Mutating a minibinder against Streptomyces single-stranded DNA-binding protein

The target is single-stranded DNA-binding protein from Streptomyces.

Target sequence: MNETVVTLVGHVATQIDYRETPNGPAARFRFAVRPRFYDRQKEAWTDGATSFYTVWARRSLAANLAASVSVGEPLVLHGRLRVRDEQGEGQRWVSAEIDVLAAGHDLSRGTAAFRRVATVGAPLTEAQKGSVV

Starting binder sequence: SFDAFNFNFKDDKDWRRFDRLFDKFFNENKDKFGKGPMSEEELEEFLEEAAETPEMQKLKREIQ

Predicted structure:
């Protein structure tokens, strides 16, 4: 397996587009990242230019993101990086995309309130309030 | 909540157009936005300006 797994720290750049699909919930949005690197000539950590990623989330993660996160909010995203390369009509568009495995608010930038989501379709029975699962 | 791009996309084609127009605006405005890190305020300004471009406004009208 030669997947590229990354962790991105940045801000939600667009409203989350949430949809129910035949394969379950899906969400997508733009994400702004400011890379940091050590500049040897300046002997200091330096922020690089902002870049944008398209973020995809699926199933319960998609629903939880849509319910928890608004544009401008700081996140940590962990997932698989894909590069999309499209050509047509004399134009080429290369974009970086991430399929998210885990996400959370970046608590170095603020606070967040956690709420446990009721489990739907528990392995044996319908979930009840509290922890049946 | 910030709502510059409060679009209700009906299909993947419209999202891909949005995604491309977003990148196009950023690339065309690197003198203002793309030379270094954006603060949260600069990001918000970028998003507002991107949403007001003629091409993005046309997309918004087409998808309602």
């Amino acid at each position: 397996m030669n997947e590229t797994v990354v962790t991105l720290v940045g801000h939600v750049a667009t409203q989350i587009d949430y949809r129910e699909t035949p394969n379950g919930p899906a969400a997508r949005f733009r994400f702004a990242v400011r890379p940091r690197f050590y500049d040897r000539q300046k002997e200091a950590w330096t922020d690089g230019a902002t870049s944008f990623y398209t973020v995809w989330a699926r199933r319960s993660l998609a629903a939880n993101l849509a319910a928890s996160v608004s544009v401008g909010e700081p996140l940590v995203l962990h997932g698989r990086l894909r590069v999309r390369d499209e050509q047509g009509e004399g134009q080429r568009w290369v974009s970086a995309e991430i399929d998210v495995l885990a996400a959370g608010h970046d608590l170095s930038r603020g606070t967040a309130a956690f709420r446990r989501v009721a489990t739907v379709g528990a392995p044996l029975t319908e979930a009840q309030k509290g922890s049946v699962v | 909540s910030f709502d510059a791009f409060n679009f209700n996309f009906k299909d993947d084609k419209d999202w891909r157009r949005f995604d491309r127009l977003f990148d196009k605006f950023f690339n065309e405005n690197k003198d203002k936005f793309g030379k270094g890190p954006m603060s949260e305020e600069e990001l918000e300004e970028f998003l507002e300006e991107a949403a007001e471009t003629p091409e993005m406004q046309k997309l918004k009208r087409e998808i309602q």

All structures and binding effects described here are computed predictions, not laboratory measurements.

Candidate 1 changes binder loop residues Phe2, which rests on target Val71, and Pro37, which meets target Arg34 and Asp47. Is Phe2Trp+Pro37Ala expected to increase affinity?

Prediction: Yes, and this becomes the current lead. Ala37 keeps both partners, while Trp2 also reaches target Gly72. Its larger ring may cover more surface, though either mutation could be responsible.

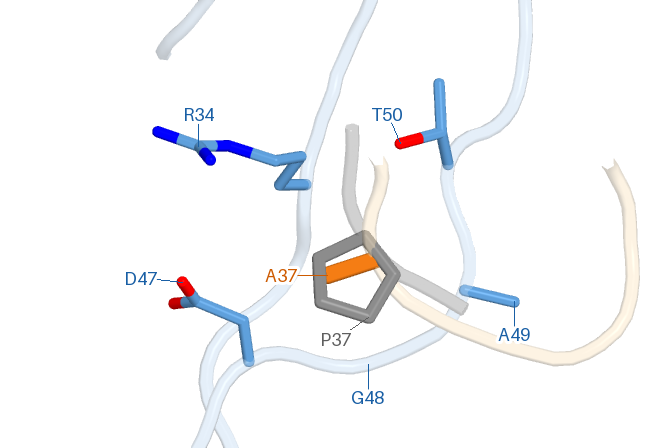
Pro37Ala, old side chain gray and new orange, with target Arg34 and Asp47 in blue. Each close-up shows one of several predicted models, with close polar atoms joined by dashes; the discussion ignores those that don't recur across predictions.

In the binder's first helix, Asp19 forms a salt bridge with target Arg30 and a hydrogen bond with Thr54. Binder Phe7 grazes target Gln15, and Gly36 bonds to target Thr50 backbone to backbone. What happens to affinity with Phe7Leu+Asp19Asn+Gly36Lys?

Prediction: Affinity falls. Leu7 gains a backbone bond to target Gln15, but Asn19 and Lys36 make only glancing contacts. The lost polar bonds probably outweigh that gain.

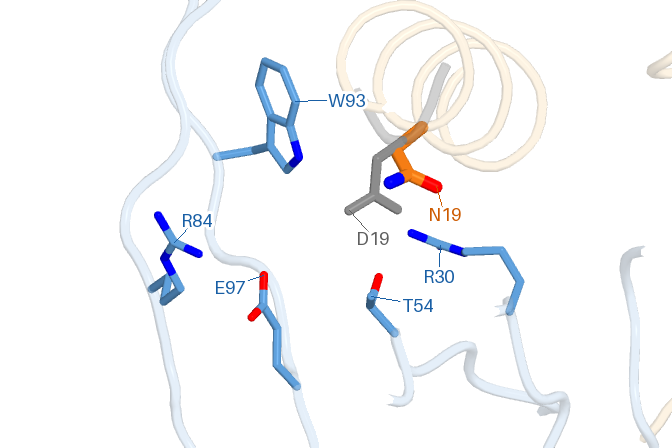
Asp19Asn with target Arg30 and Thr54.

Binder Asp19 pairs with target Arg30, and binder Phe26 lies against target Phe52. What does Asp19Asn+Phe26Met do to the interaction?

Prediction: It loosens greatly. Neutral Asn19 hydrogen-bonds to target Arg30 and Thr54, and Met26 still meets target Phe52, suggesting that the missing charge, the missing ring or both matter.

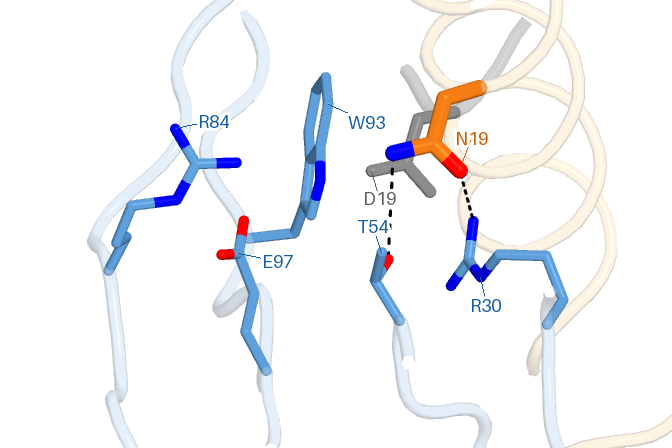
Asp19Asn with target Arg30, Thr54 and Trp93.

Binder Trp2 covers target Val71 and Gly72, while Asp31 in the first helix has no lasting partner. What follows for target engagement from Trp2Phe+Asp31Pro?

Prediction: Probably weaker engagement. Phe2 keeps both contacts, but binder Glu40 loses its hydrogen bond to target His11. Proline may disturb the helix, and the smaller ring may also contribute.

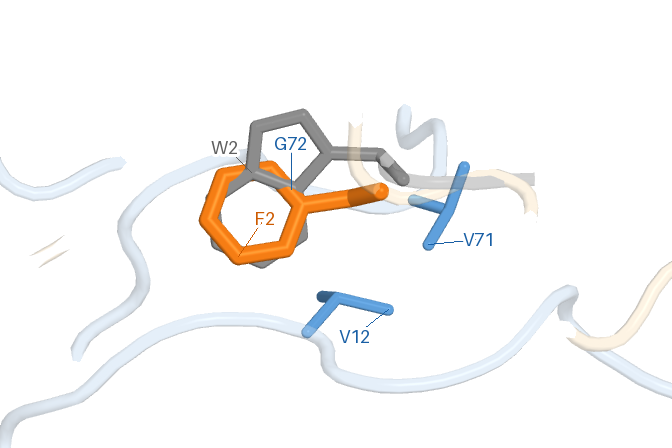
Trp2Phe with target Val71 and Gly72.

In the binder's loops, Phe5 touches target Thr14, and Met38 lies on target Thr50 and Phe52. Is Phe5Asn+Met38His expected to increase affinity?

Prediction: No; a large decrease is expected. The binder cannot be placed reliably, so blaming the loss of two hydrophobic side chains is only an inference.

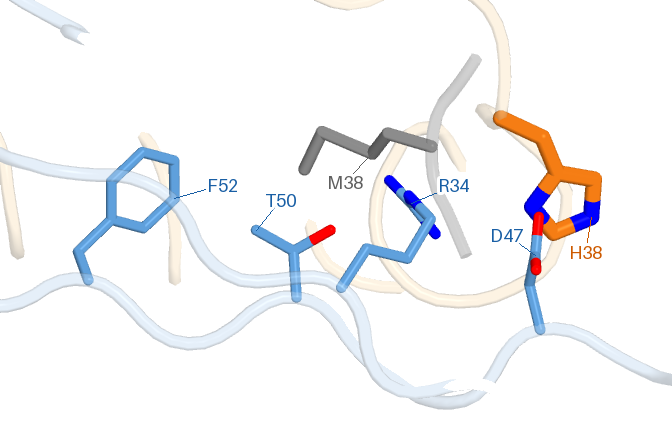
Met38His with target Thr50 and Phe52.

Binder Asp19 and Arg20 form salt bridges with target Arg30 and Glu89, respectively. What happens to affinity with Asp19Phe+Arg20Lys?

Prediction: Affinity falls sharply. Both new residues touch target Trp93, but both bridges disappear, as does the bond to target Thr54. Nonpolar contact seems a poor substitute here.

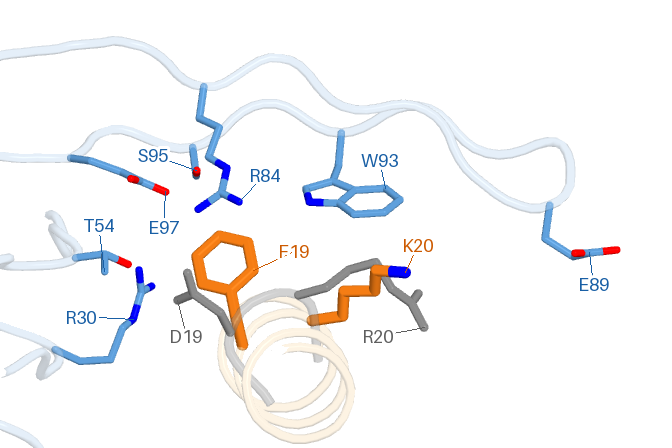
Asp19Phe+Arg20Lys with target Arg30, Glu89 and Trp93.

Binder Asn6 brushes target Gln15, Arg20 pairs with target Glu89, and Asp23 bonds to target Arg30 and Trp93. What does Asn6Glu+Arg20Val+Asp23Ala do to the interaction?

Prediction: It loosens. Glu6 meets target Gln15, and Val20 and Ala23 rest on target Trp93. Target Arg30 loses an acidic partner, a plausible cause.

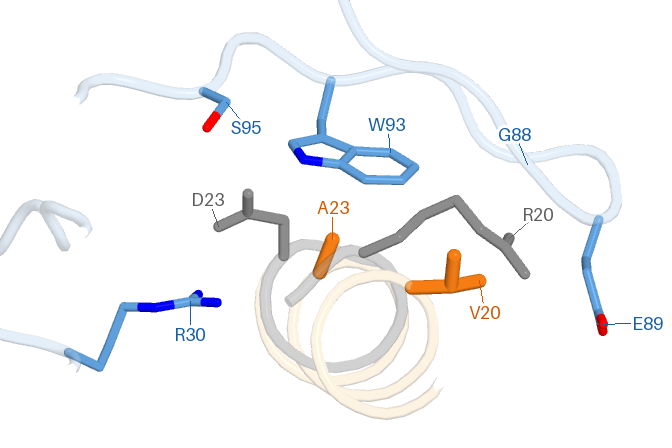
Arg20Val+Asp23Ala with target Arg30, Glu89 and Trp93.

Binder Arg16 pairs with target Glu86 and Asp19 with target Arg30, while Ser39 grazes target Arg34. How does Arg16Trp+Asp19Ile+Ser39Gln affect engagement?

Prediction: Probably much weaker engagement. No dependable complex emerges, perhaps because hydrophobic side chains now face a charged patch.

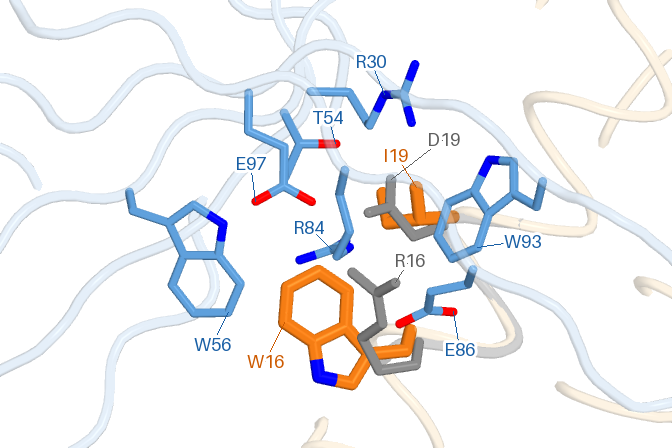
Arg16Trp+Asp19Ile laid onto the earlier design's pose, with target Arg30 and Glu86.

Binder Trp2 covers target Val71 and Gly72, Phe26 meets target Phe52, and Ala50 in the second helix has no stable partner. Is Trp2Phe+Phe26Arg+Ala50Val expected to increase affinity?

Prediction: No; a large decrease is expected, and the binder's placement is uncertain. Putting a charge into the hydrophobic cluster around target Phe52 is one possible cause.

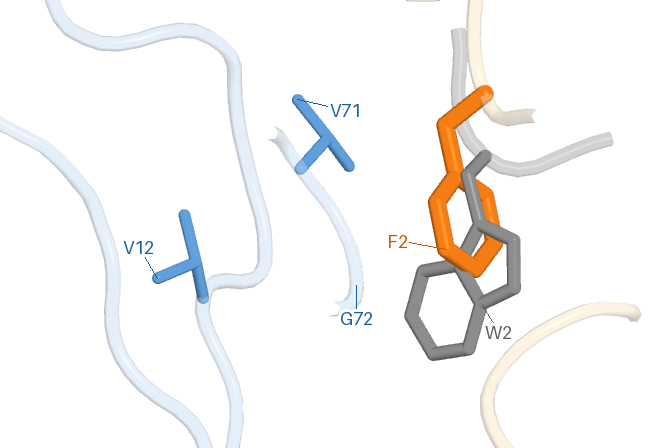
Trp2Phe with target Val12, Val71 and Gly72.

Binder Phe26 contacts target Phe52, and Ala37 contacts target Arg34 and Asp47. What happens to affinity with Phe26Thr+Ala37Thr?

Prediction: Affinity falls, although Thr37 adds a hydrogen bond to target Asp47. Thr26 still touches target Phe52, but binder Met38 no longer does, suggesting poorer packing around that ring.

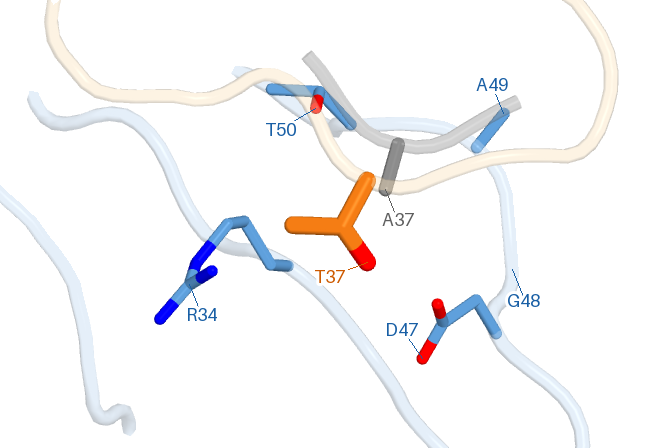
Ala37Thr with target Arg34 and Asp47.

Binder Asp12 bridges target Arg19 and Arg28, Arg20 pairs with target Glu89, and Phe22 sits against target Thr14, Arg30 and Phe52. What does Asp12Gln+Arg20Thr+Phe22Ile do to the interaction?

Prediction: It loosens greatly, leaving no trustworthy binding arrangement. Removing charges and an aromatic ring together may strip too much from the first helix.

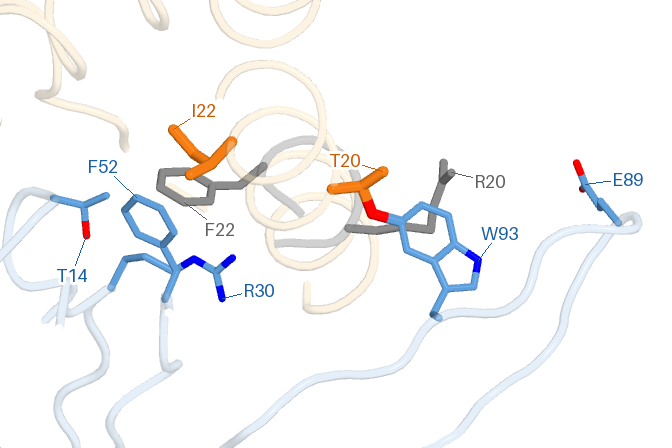
Arg20Thr+Phe22Ile with target Thr14, Phe52 and Trp93.

Binder Asn6 brushes target Gln15, while Arg20 contacts target Glu89 and Trp93. What follows for engagement from Asn6Glu+Arg20Thr?

Prediction: Probably no real change, and the current lead stays. Glu6 remains peripheral and Thr20 has no lasting contact. Binder Arg20 seems dispensable, perhaps because binder Asp23 picks up contacts with target Trp93 and Ser95.

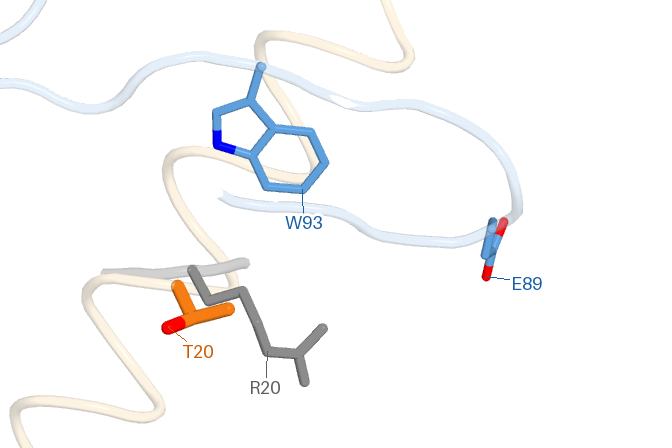
Arg20Thr with target Glu89 and Trp93.

Binder Asn6 skims target Gln15, and Trp15 spreads across the target's strands at Asp17, Arg28, Phe29, Thr54 and Trp56. Is Asn6Ser+Trp15Asn expected to increase affinity?

Prediction: No; a decrease is expected. Ser6 stays marginal, and Asn15 reaches only target Arg28. A small amide probably cannot replace the broad indole ring.

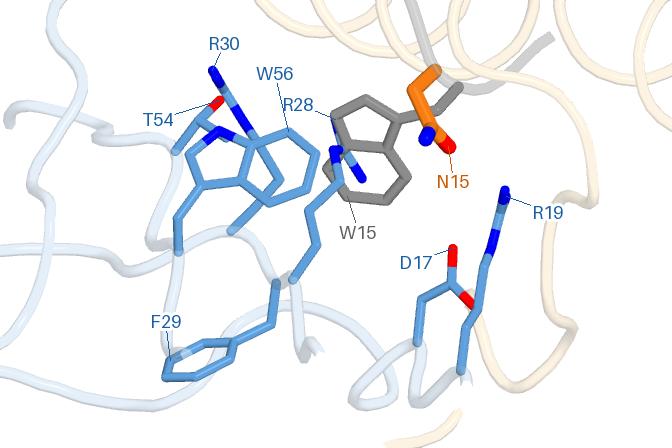
Trp15Asn with target Asp17, Arg28 and Trp56.

Binder Trp15 spans those strands, Arg20 pairs with target Glu89, and Lys35 grazes target Ala49. What happens to affinity with Trp15Met+Arg20Lys+Lys35Phe?

Prediction: Affinity falls sharply. Lys20 pairs with target Glu86, Phe35 finds no steady partner, and Met15 retains only target Arg28. Lost ring coverage is again a likely contributor.

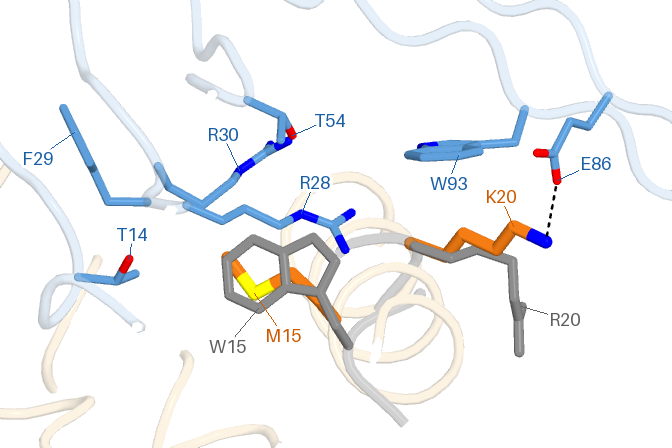
Trp15Met+Arg20Lys with target Arg28, Glu86 and Trp93.

Binder Phe7 grazes target Gln15, Gly36 bonds to target Thr50, and Lys58 in the third helix has no regular partner. What does Phe7Leu+Gly36Lys+Lys58Glu do to the interaction?

Prediction: It tightens, and this candidate becomes the current lead. Leu7 and Lys36 only skim the target and Glu58 makes no steady contact, so the contacts do not explain the gain. The two loop mutations also appear in candidate 2, pointing to Asp19Asn as the likely liability there.

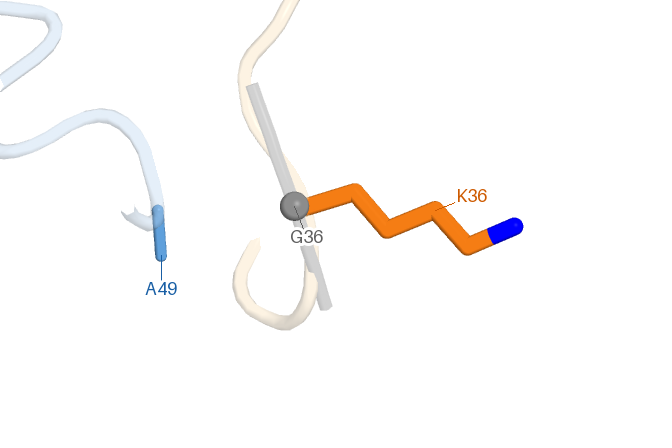
Gly36Lys with target Ala49.

Binder Asp19 now bridges target Arg30 and Arg84, Phe26 meets target Phe52, and Asn27 lacks a stable partner. How does Asp19Asn+Phe26Met+Asn27Phe affect engagement?

Prediction: Probably much weaker engagement. Phe27 reaches target Gln91 and Met26 stays on target Phe52, but Asn19 cannot form salt bridges. The added ring apparently cannot rescue the mutations shared with candidate 3.

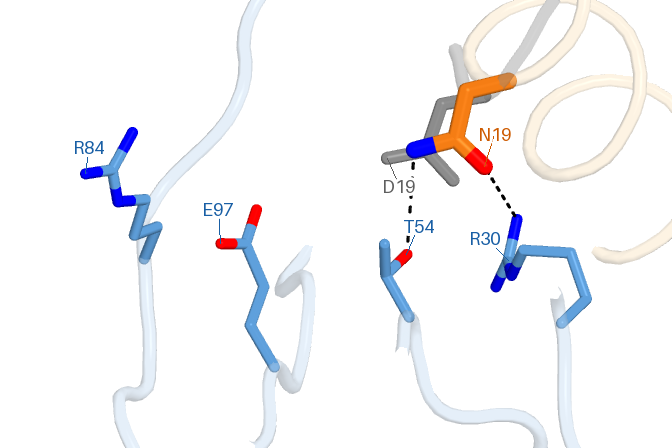
Asp19Asn with target Arg30, Thr54 and Arg84.

Binder Phe26 rests on target Phe52, while binder Lys30 has no lasting target contact. Is Phe26Met+Lys30Arg expected to increase affinity?

Prediction: No; a large decrease is expected. Met26 still touches target Phe52, and the new arginine finds no steady partner. Because Lys30Arg preserves charge, losing the aromatic ring is the likelier cause.

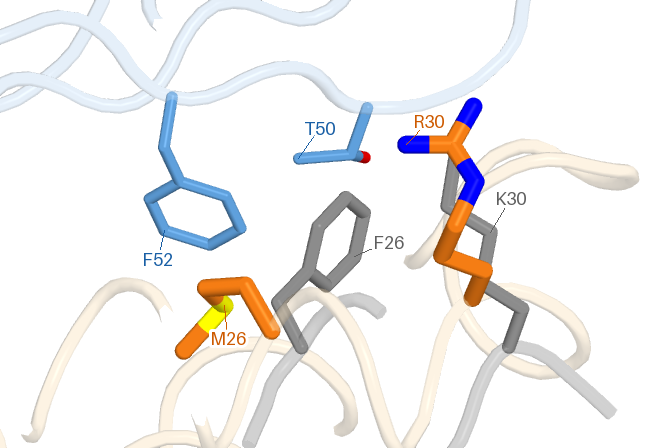
Phe26Met+Lys30Arg with target Thr50 and Phe52.

In the binder's opening loop, Asp3 has no stable partner and Phe5 lies on target Thr14. What happens to affinity with Asp3Glu+Phe5Leu?

Prediction: Affinity rises, and this becomes the current lead. Glu3 brushes target Val71, Leu5 only grazes target Thr14, and binder Leu7 gains a backbone hydrogen bond to target Gln15. The loop may settle more favorably, though neither mutation is tested alone.

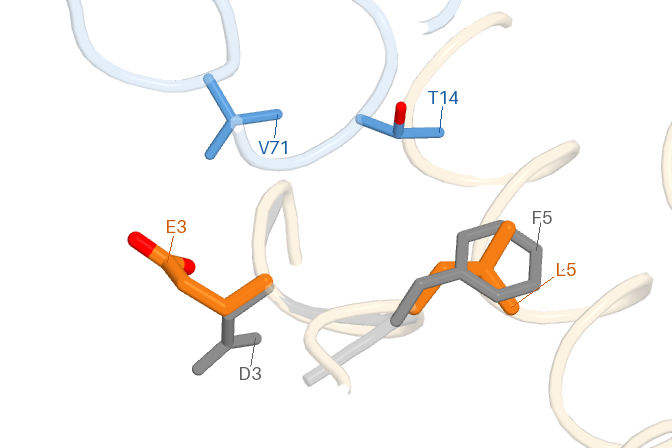
Asp3Glu+Phe5Leu with target Thr14 and Val71.

This last candidate is the best overall and is predicted to bind far better than the start. It carries Phe2Trp+Asp3Glu+Phe5Leu+Phe7Leu+Gly36Lys+Pro37Ala+Lys58Glu.

Final binder sequence: SWEALNLNFKDDKDWRRFDRLFDKFFNENKDKFGKKAMSEEELEEFLEEAAETPEMQELKREIQ

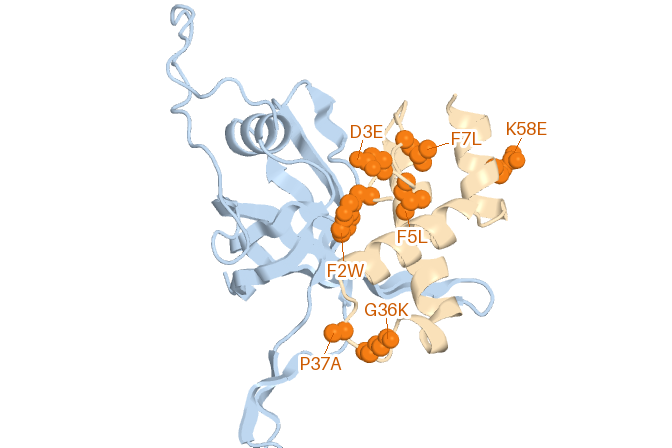
The final complex, target pale blue and binder pale orange, with side chains that differ from the start as orange spheres.

The predictions favor a binder whose first helix presents acids and aromatic rings to the target's strands. Binder Asp12 pairs with target Arg28, and binder Asp19 and Asp23 with target Arg30. Binder Trp15 supplies broad coverage, and Phe18 rests on target Thr14. Binder Phe22 and Phe26, supported by hydrophobic Met38, Leu43 and Phe46, surround target Phe52.

The favored changes lie mostly in the binder's loops, including tryptophan at 2, leucine at 5 and 7, and alanine at 37, though each arrives with other mutations. Binder position 20 appears tolerant. The predictions argue against removing the acids at binder positions 12, 19 and 23, replacing the rings at 15, 22 and 26, or putting proline in the first helix.